# Designing a minibinder for an XRE-family transcriptional regulator

The target is a transcriptional regulator with an XRE-family HTH domain, from Actinomycetes.

Target sequence: MSVGPALGEIIRRRRELAELPIRQFAAMVGISGPYLSQIERGLRAPSDRVLHAIAESLRTTADALRTEAGPEWDAPPAVLTAIAADPRLSARQRQALTEVYLAFVATGNG

Starting binder: SEEEEEEAEMEAALSAILREAFGDSPDKRESAEVFMLAIREAIKSGETKLARFLKKFLAENFPKYASEADFQ

Backbone model:
């Protein structure tokens, strides 16, 4: 059973508590909306520079965000983990499912 | 309606990718079970659009097994 919160989920939750639309938050951070969406869904780990910008915009620190996320803060999302672990899939089939997953998380740009 | 057309075009392209990777699988039940797992995980993760797309794909391409599925 996977239990630890991903860093992206923590970032999304704090952004939503601050009542910031994702596009406005991405502009505050200085990144594209699609890139922020990937970070929040746990598909990409932010670089150190981006994580510090996110933390500043949320009035916290990168270390606080990492601490709340726990030691696996850059873990892949559960759907991708399940795809990678399934021995019934060929490499081509894994790539196809991964591409489909990523396409849906990339839909929120302007 | 531009957003609806863009989404439909994206879904058609993704369906073609999945059909190419899974369409000639020798074990149809095993393939359907993989999609059922992916759907269940998408629902648990709150990926509602992904889950809806995969359910549609399962029903269109593995209809024998789609009627057996339960995603509660």
């Amino acid at each position: 059973m996977s239990v630890g919160p991903a860093l992206g989920e923590i970032i999304r939750r704090r952004r939503e508590l601050a009542e910031l639309p994702i596009r406005q938050f991405a502009a505050m951070v200085g990144i594209s909306g699609p890139y922020l969406s990937q970070i929040e869904r746990g598909l990409r780990a932010p670089s150190d520079r981006v994580l510090h910008a996110i933390a500043e915009s949320l009035r916290t620190t990168a270390d606080a965000l990492r601490t709340e996320a726990g030691p696996e803060w850059d873990a892949p999302p559960a759907v991708l983990t399940a795809i990678a672990a399934d021995p019934r899939l060929s490499a081509r089939q894994r790539q196809a499912l991964t591409e489909v997953y990523l396409a849906f998380v990339a839909t929120g740009n302007g | 309606s531009e957003e609806e057309e863009e989404e439909a075009e994206m879904e058609a392209a993704l369906s073609a990718i999945l059909r190419e990777a899974f369409g000639d699988s020798p074990d149809k039940r095993e393939s359907a079970e993989v999609f059922m797992l992916a759907i269940r995980e998408a629902i648990k993760s709150g990926e509602t659009k992904l889950a809806r797309f995969l359910k549609k794909f399962l029903a269109e391409n593995f209809p024998k097994y789609a009627s057996e599925a339960d995603f509660q």

All structures and outcomes here are computed predictions, unverified by experiment.

## Ala21Ser, Glu33Asp, Leu50Lys, Phe53Asp

How do these swaps across three helices affect the starting binder, the initial template?

Result: The candidate underperforms badly in silico, with no reliable pose. In the template, Leu50 and Phe53 together cover target Val100, Tyr101 and Phe104. Charges probably suit this nonpolar patch poorly, though the other swaps may contribute.

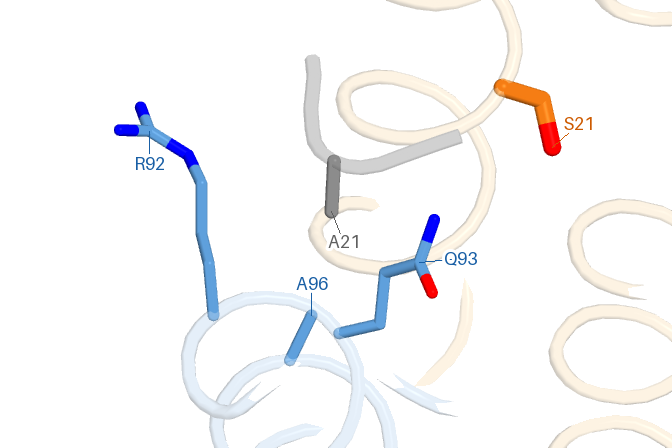
Ala21Ser overlaid on the template's pose, with the old side chain gray, the new orange, and target Arg92, Gln93 and Ala96 blue. In every panel, a dashed line is a polar contact in that particular model; the text counts only contacts that most of the models share.

## Glu11Leu, Leu50Ser

What if helix 1 gains a leucine while helix 3 loses one?

Result: Predicted binding is far weaker, and the binder's placement becomes uncertain. Binder Glu11 only grazes target Phe104, so the likelier cause is losing Leu50's packing against target Tyr101 and Phe104.

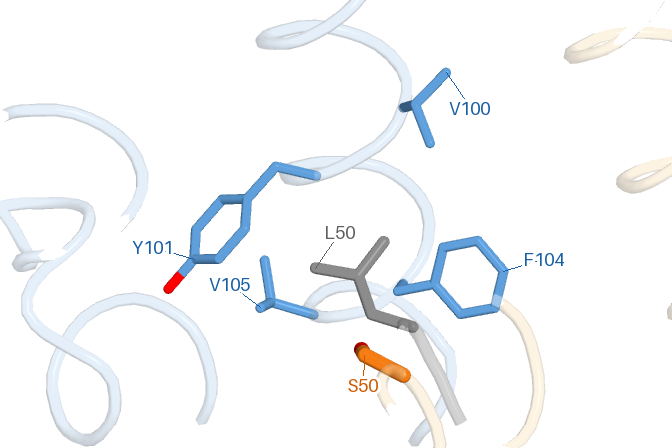
Leu50Ser overlaid on the template's pose, beside target Tyr101 and Phe104.

## Leu14Met, Ile17Lys

Do longer, flexible side chains in helix 1 matter?

Result: The modelled interaction is about unchanged, and the template stays. Binder Met14 keeps target Val100 and Ala103 but loses Phe104. Position 17 exchanges packing on target Ala96 for a salt bridge to Glu99, so gains and losses may cancel.

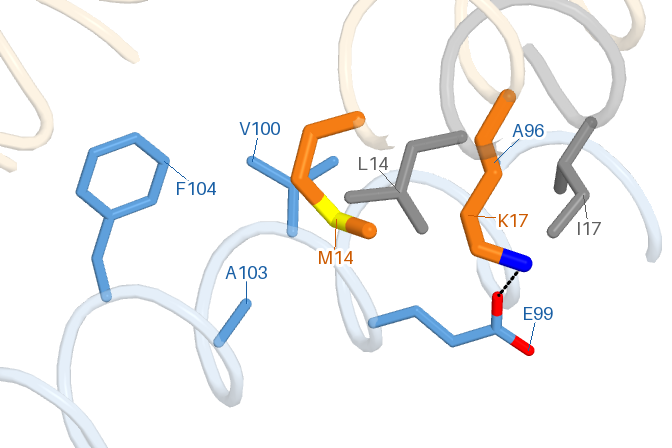
Leu14Met and Ile17Lys near target Ala96, Glu99, Val100 and Phe104.

## Glu30Leu, Leu37His, Phe53Ile

What follows from two swaps in helix 2 and one in helix 3?

Result: The modelled interaction gets much weaker, leaving no dependable pose. Binder Glu30 and, marginally, Leu37 originally touch target Arg88. Isoleucine may fail to replace the Phe53 ring against target Val100 and Phe104, but its effect is not isolated.

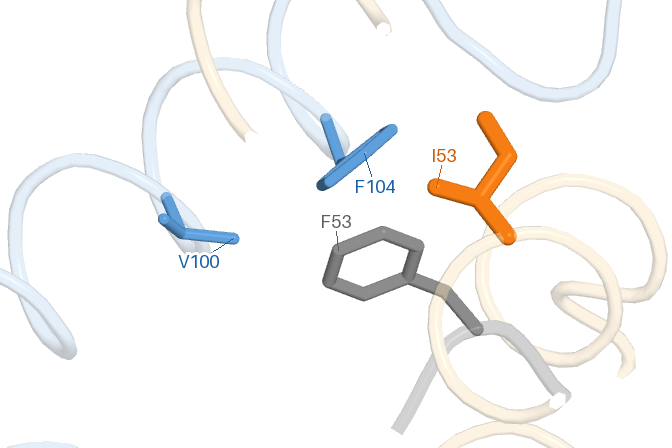
Phe53Ile beside target Val100 and Phe104.

## Glu7Gln, Glu30Ala, Glu47Leu

How does the binder fare without these three negative charges?

Result: It outperforms the template in silico and replaces it. In the binder's loop, Glu47 only brushes target Tyr101 and Val105, whereas Leu47 packs against Tyr101 and Gly110, plausibly a better nonpolar match. Binder Gln7 now skims target Phe104, and Ala30 retains little contact with target Arg88.

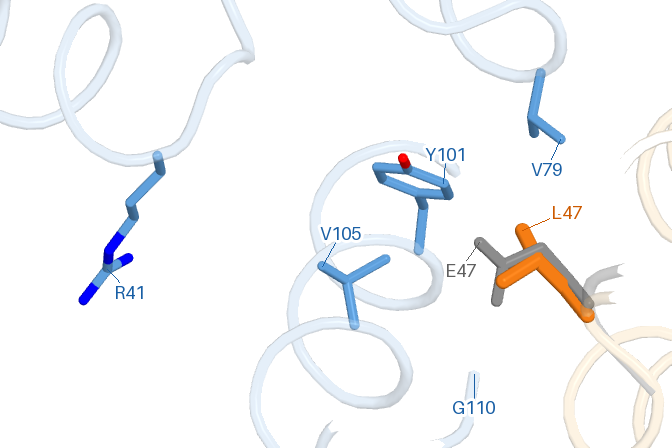
Glu47Leu among target Tyr101, Val105 and Gly110.

## Ala30Trp, Val34Asp

What do a large ring and an acid do in helix 2?

Result: The candidate is predicted to bind far more weakly, without a settled pose. Template Val34 rests on target Arg88 and Leu89, where partly burying aspartate could be costly despite the nearby positive charge. Binder Trp30 might also crowd target Arg88.

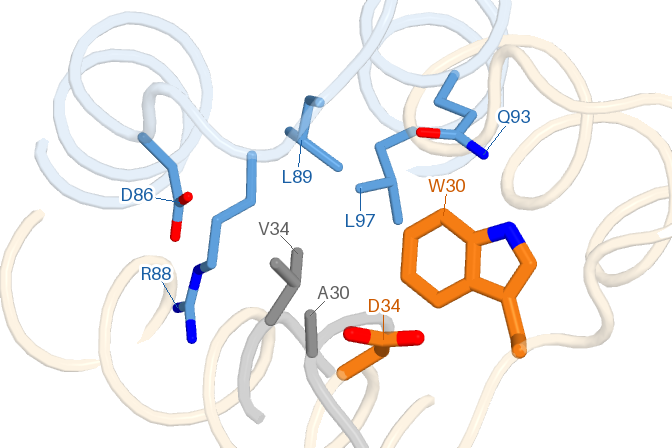
Val34Asp and Ala30Trp overlaid on the template's pose, near target Arg88 and Leu89.

## Ser45Met, Leu50Phe

What happens with larger nonpolar residues flanking the loop between helices 2 and 3?

Result: The modelled interaction gets stronger, and both swaps carry forward. Binder Met45 packs against target Ala78 and Val79, which serine hardly reaches. Binder Phe50 spans target Val100, Tyr101 and Phe104, of which leucine covers only Phe104. Broader hydrophobic contact probably outweighs losses, including binder Ser25's hydrogen bond to target Gln93.

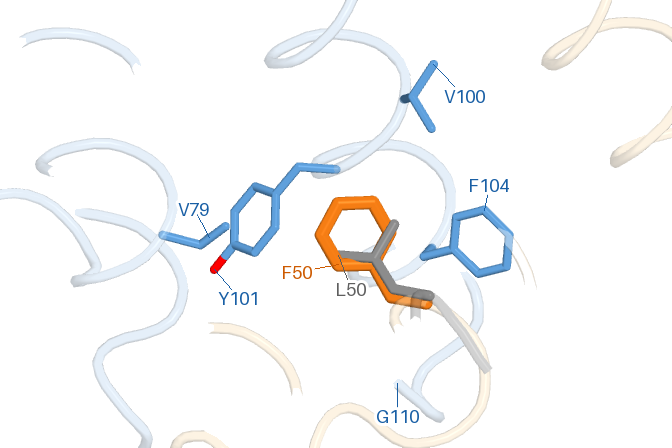
Leu50Phe beside target Val100, Tyr101 and Phe104.

## Glu11Asn, Glu20Asp

Does shortening two polar side chains in helix 1 change anything?

Result: Predicted binding stays roughly level, so the template is kept. Binder Asp20 preserves the salt bridge to target Arg92 and adds a backbone hydrogen bond, perhaps offsetting position 11's reduced contact with target Phe104.

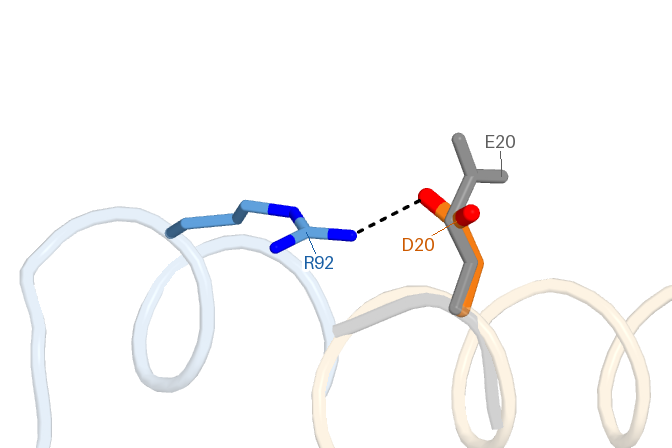
Glu20Asp beside target Arg92.

## Lys49Met, Phe50Trp

How do these neighbouring swaps in helix 3 fare?

Result: The candidate underperforms in silico. Binder Trp50 keeps phenylalanine's partners, but Met49 loses contact with target Asn109 and Gly110, including a backbone hydrogen bond. Binder Leu47 also leaves target Tyr101, suggesting a disturbed fit around the loop.

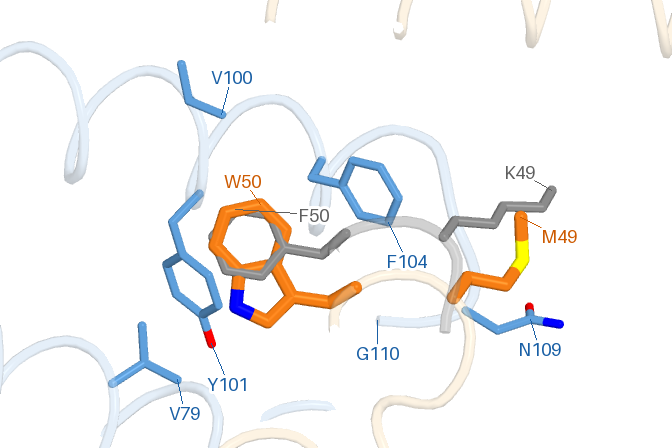
Phe50Trp and Lys49Met near target Tyr101, Phe104, Asn109 and Gly110.

## Leu47Thr, Thr48Asn, Phe50Ile

What if the loop and the start of helix 3 change together?

Result: Predicted binding weakens sharply, and no trustworthy pose emerges. Template Leu47 contacts target Leu43, Tyr101 and Gly110, while Thr48 bonds to Gly110 through its backbone. Threonine at 47 and the missing ring at 50 probably remove important hydrophobic coverage.

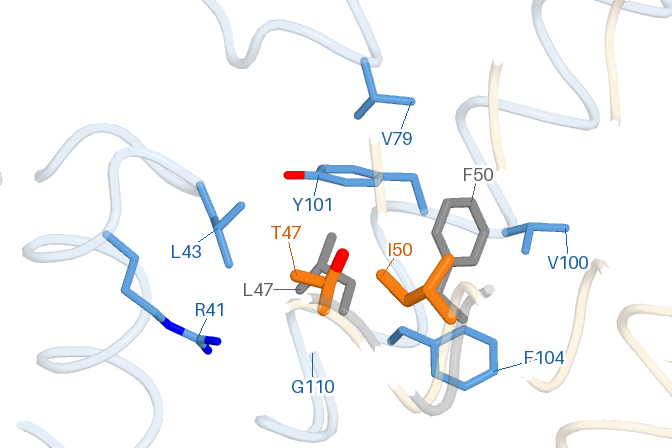
Phe50Ile and Leu47Thr near target Leu43, Tyr101 and Phe104.

## Ile17Thr, Glu20Asp, Phe22Trp, Glu33Met

How does this combination in helices 1 and 2 compare?

Result: It is predicted to bind more weakly. Binder positions 17, 20 and 22 keep their partners, but Met33 cannot form glutamate's salt bridge to target Arg88. That may explain the decline, along with lost packing on target Leu97 and Thr107 by binder Phe35 and Met10.

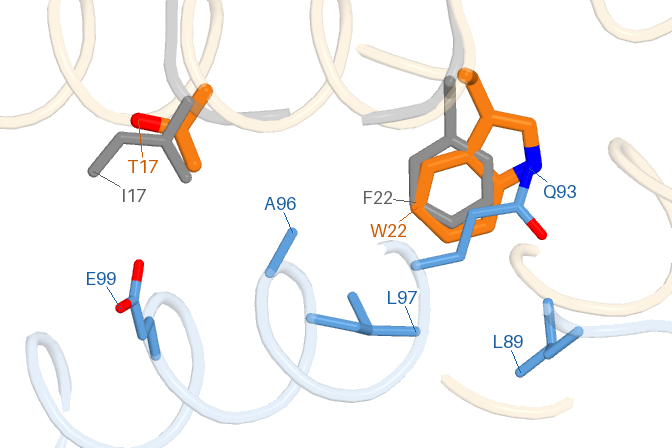
Phe22Trp and Ile17Thr near target Leu89, Gln93, Ala96 and Leu97.

## Leu14Phe, Ala30Glu, Phe35Ile

What if helix 1 gains a ring while helix 2 loses one and regains glutamate?

Result: The modelled interaction gets weaker. Binder positions 14 and 30 retain their contacts, but Ile35 scarcely reaches target Leu97, which Phe35 covers. Binder Met10 also loses target Phe104, possibly displaced by the bulkier Phe14.

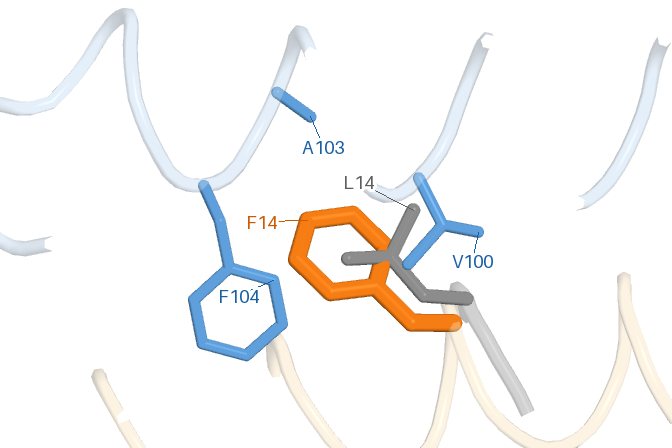
Leu14Phe beside target Val100, Ala103 and Phe104.

## Leu18Glu, Ala38Pro, Glu41Leu, Phe50Met

What comes of these swaps spanning all three helices?

Result: The candidate greatly underperforms in silico and cannot be placed reliably. Glutamate would put a charge where binder Leu18 meets target Ala96, Leu97 and Val100. Proline may also distort helix 2, and the Phe50 ring is gone, so several causes are plausible.

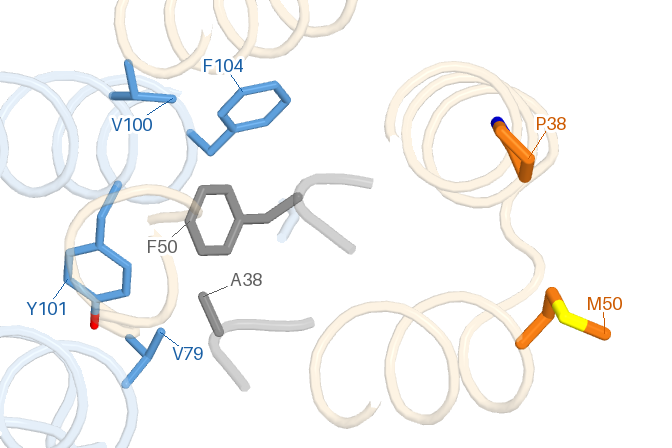
Phe50Met and Ala38Pro overlaid on the template's pose, near target Val79, Tyr101 and Phe104.

## Phe22Tyr, Phe35Ile, Lys49Leu

How does the binder respond to replacing two phenylalanines and a lysine?

Result: Binding is expected to be much weaker, with the pose unresolved. Template Phe22 lies against target Leu89, Gln93 and Leu97, where an added hydroxyl may be hard to bury. The other swaps could disturb contacts with target Leu97, Phe104, Asn109 and Gly110.

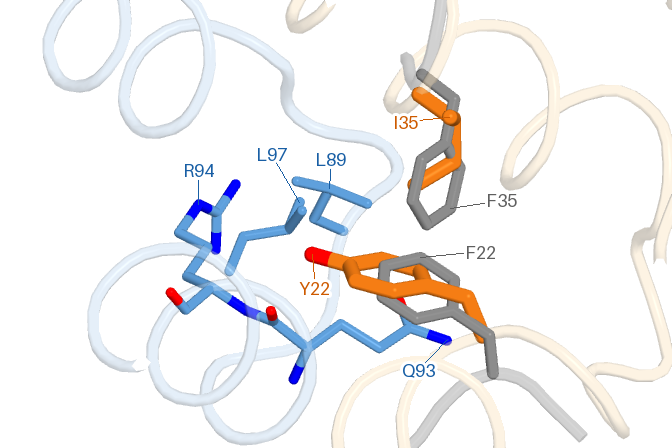
Phe22Tyr and Phe35Ile overlaid on the template's pose, near target Leu89, Gln93 and Leu97.

## Met10Leu, Ser31Met, Leu37Asn, Ala38Leu

What do three swaps in helix 2 and one in helix 1 produce?

Result: The candidate is predicted to bind more tightly and becomes the template. Binder Ala38 merely grazes target Val79, whereas Leu38 reaches Ala82, Ile83 and Leu97, apparently filling a hydrophobic gap. Binder Met31 adds packing on target Arg88. These gains seem to outweigh reduced contact at positions 10, 30, 37 and 41.

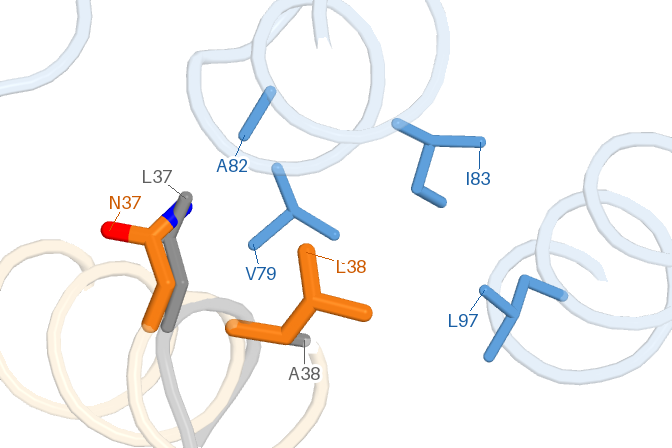
Ala38Leu and Leu37Asn near target Val79, Ala82, Ile83 and Leu97.

## Leu14Ser, Glu41Ile

What if helix 1 becomes more polar and helix 2 less so?

Result: The candidate outperforms in silico, and both swaps are kept. Binder Ile41 packs against target Ala78 and Val79, nonpolar residues that glutamate only skims. Binder Ser14 retains just target Val100, but Leu10 takes over target Ala103 and Phe104, which may compensate.

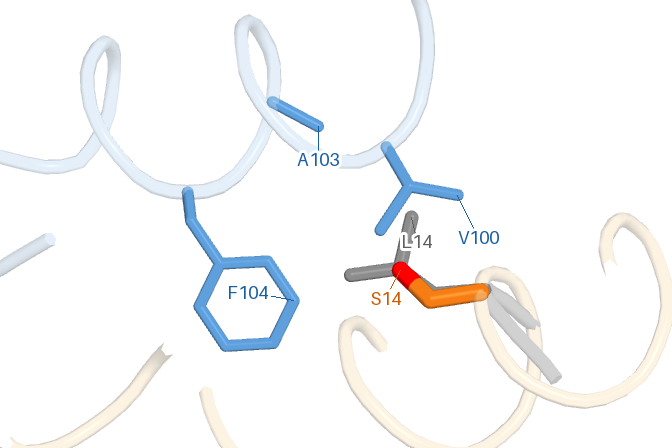
Leu14Ser beside target Val100, Ala103 and Phe104.

## The resulting design

The candidate carrying Leu14Ser and Glu41Ile is the best overall. It has a confidently modelled interface and is predicted to bind far more tightly than the starting binder.

Final sequence: SEEEEEQAELEAASSAILREAFGDSPDKRAMAEVFMNLIRIAIKMGLTKFARFLKKFLAENFPKYASEADFQ

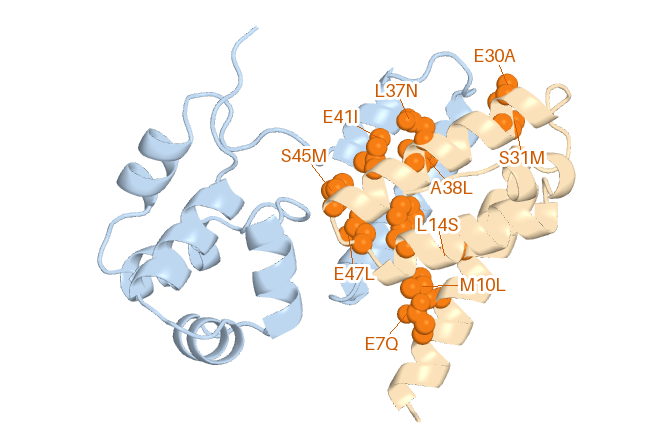
The whole final complex, with the target pale blue, the binder pale orange, and side chains that differ from the start as orange spheres.

## What this target wants from a binder

The predictions favor broad hydrophobic coverage from all three binder helices. Because swaps always come in groups, individual preferences are inferred.

In helix 3, they favor phenylalanines at 50 and 53 around target Tyr101 and Phe104, supported by Leu47 in the preceding loop. In helix 2, aliphatic Leu38, Ile41 and Met45 suit target Ala78, Val79 and Ile83. Binder Leu18, Phe22, Val34 and Phe35 cover the surface around target Leu89 and Leu97.

Polar contacts complete the modelled interface: binder Glu33 pairs with target Arg88, Ala21 and Ser25 hydrogen-bond to target Gln93, and the backbone at 49 and 50 bonds to target Gly110. Binder positions 11, 14, 17 and 20 tolerate some variation.

The predictions disfavor candidates with charges at binder positions 18, 34, 50 or 53, proline within helix 2, or replacements for the phenylalanines at 22, 35, 50 and 53. Extra bulk appears useful where it reaches uncovered nonpolar surface, while larger rings that keep the same partners show no predicted benefit.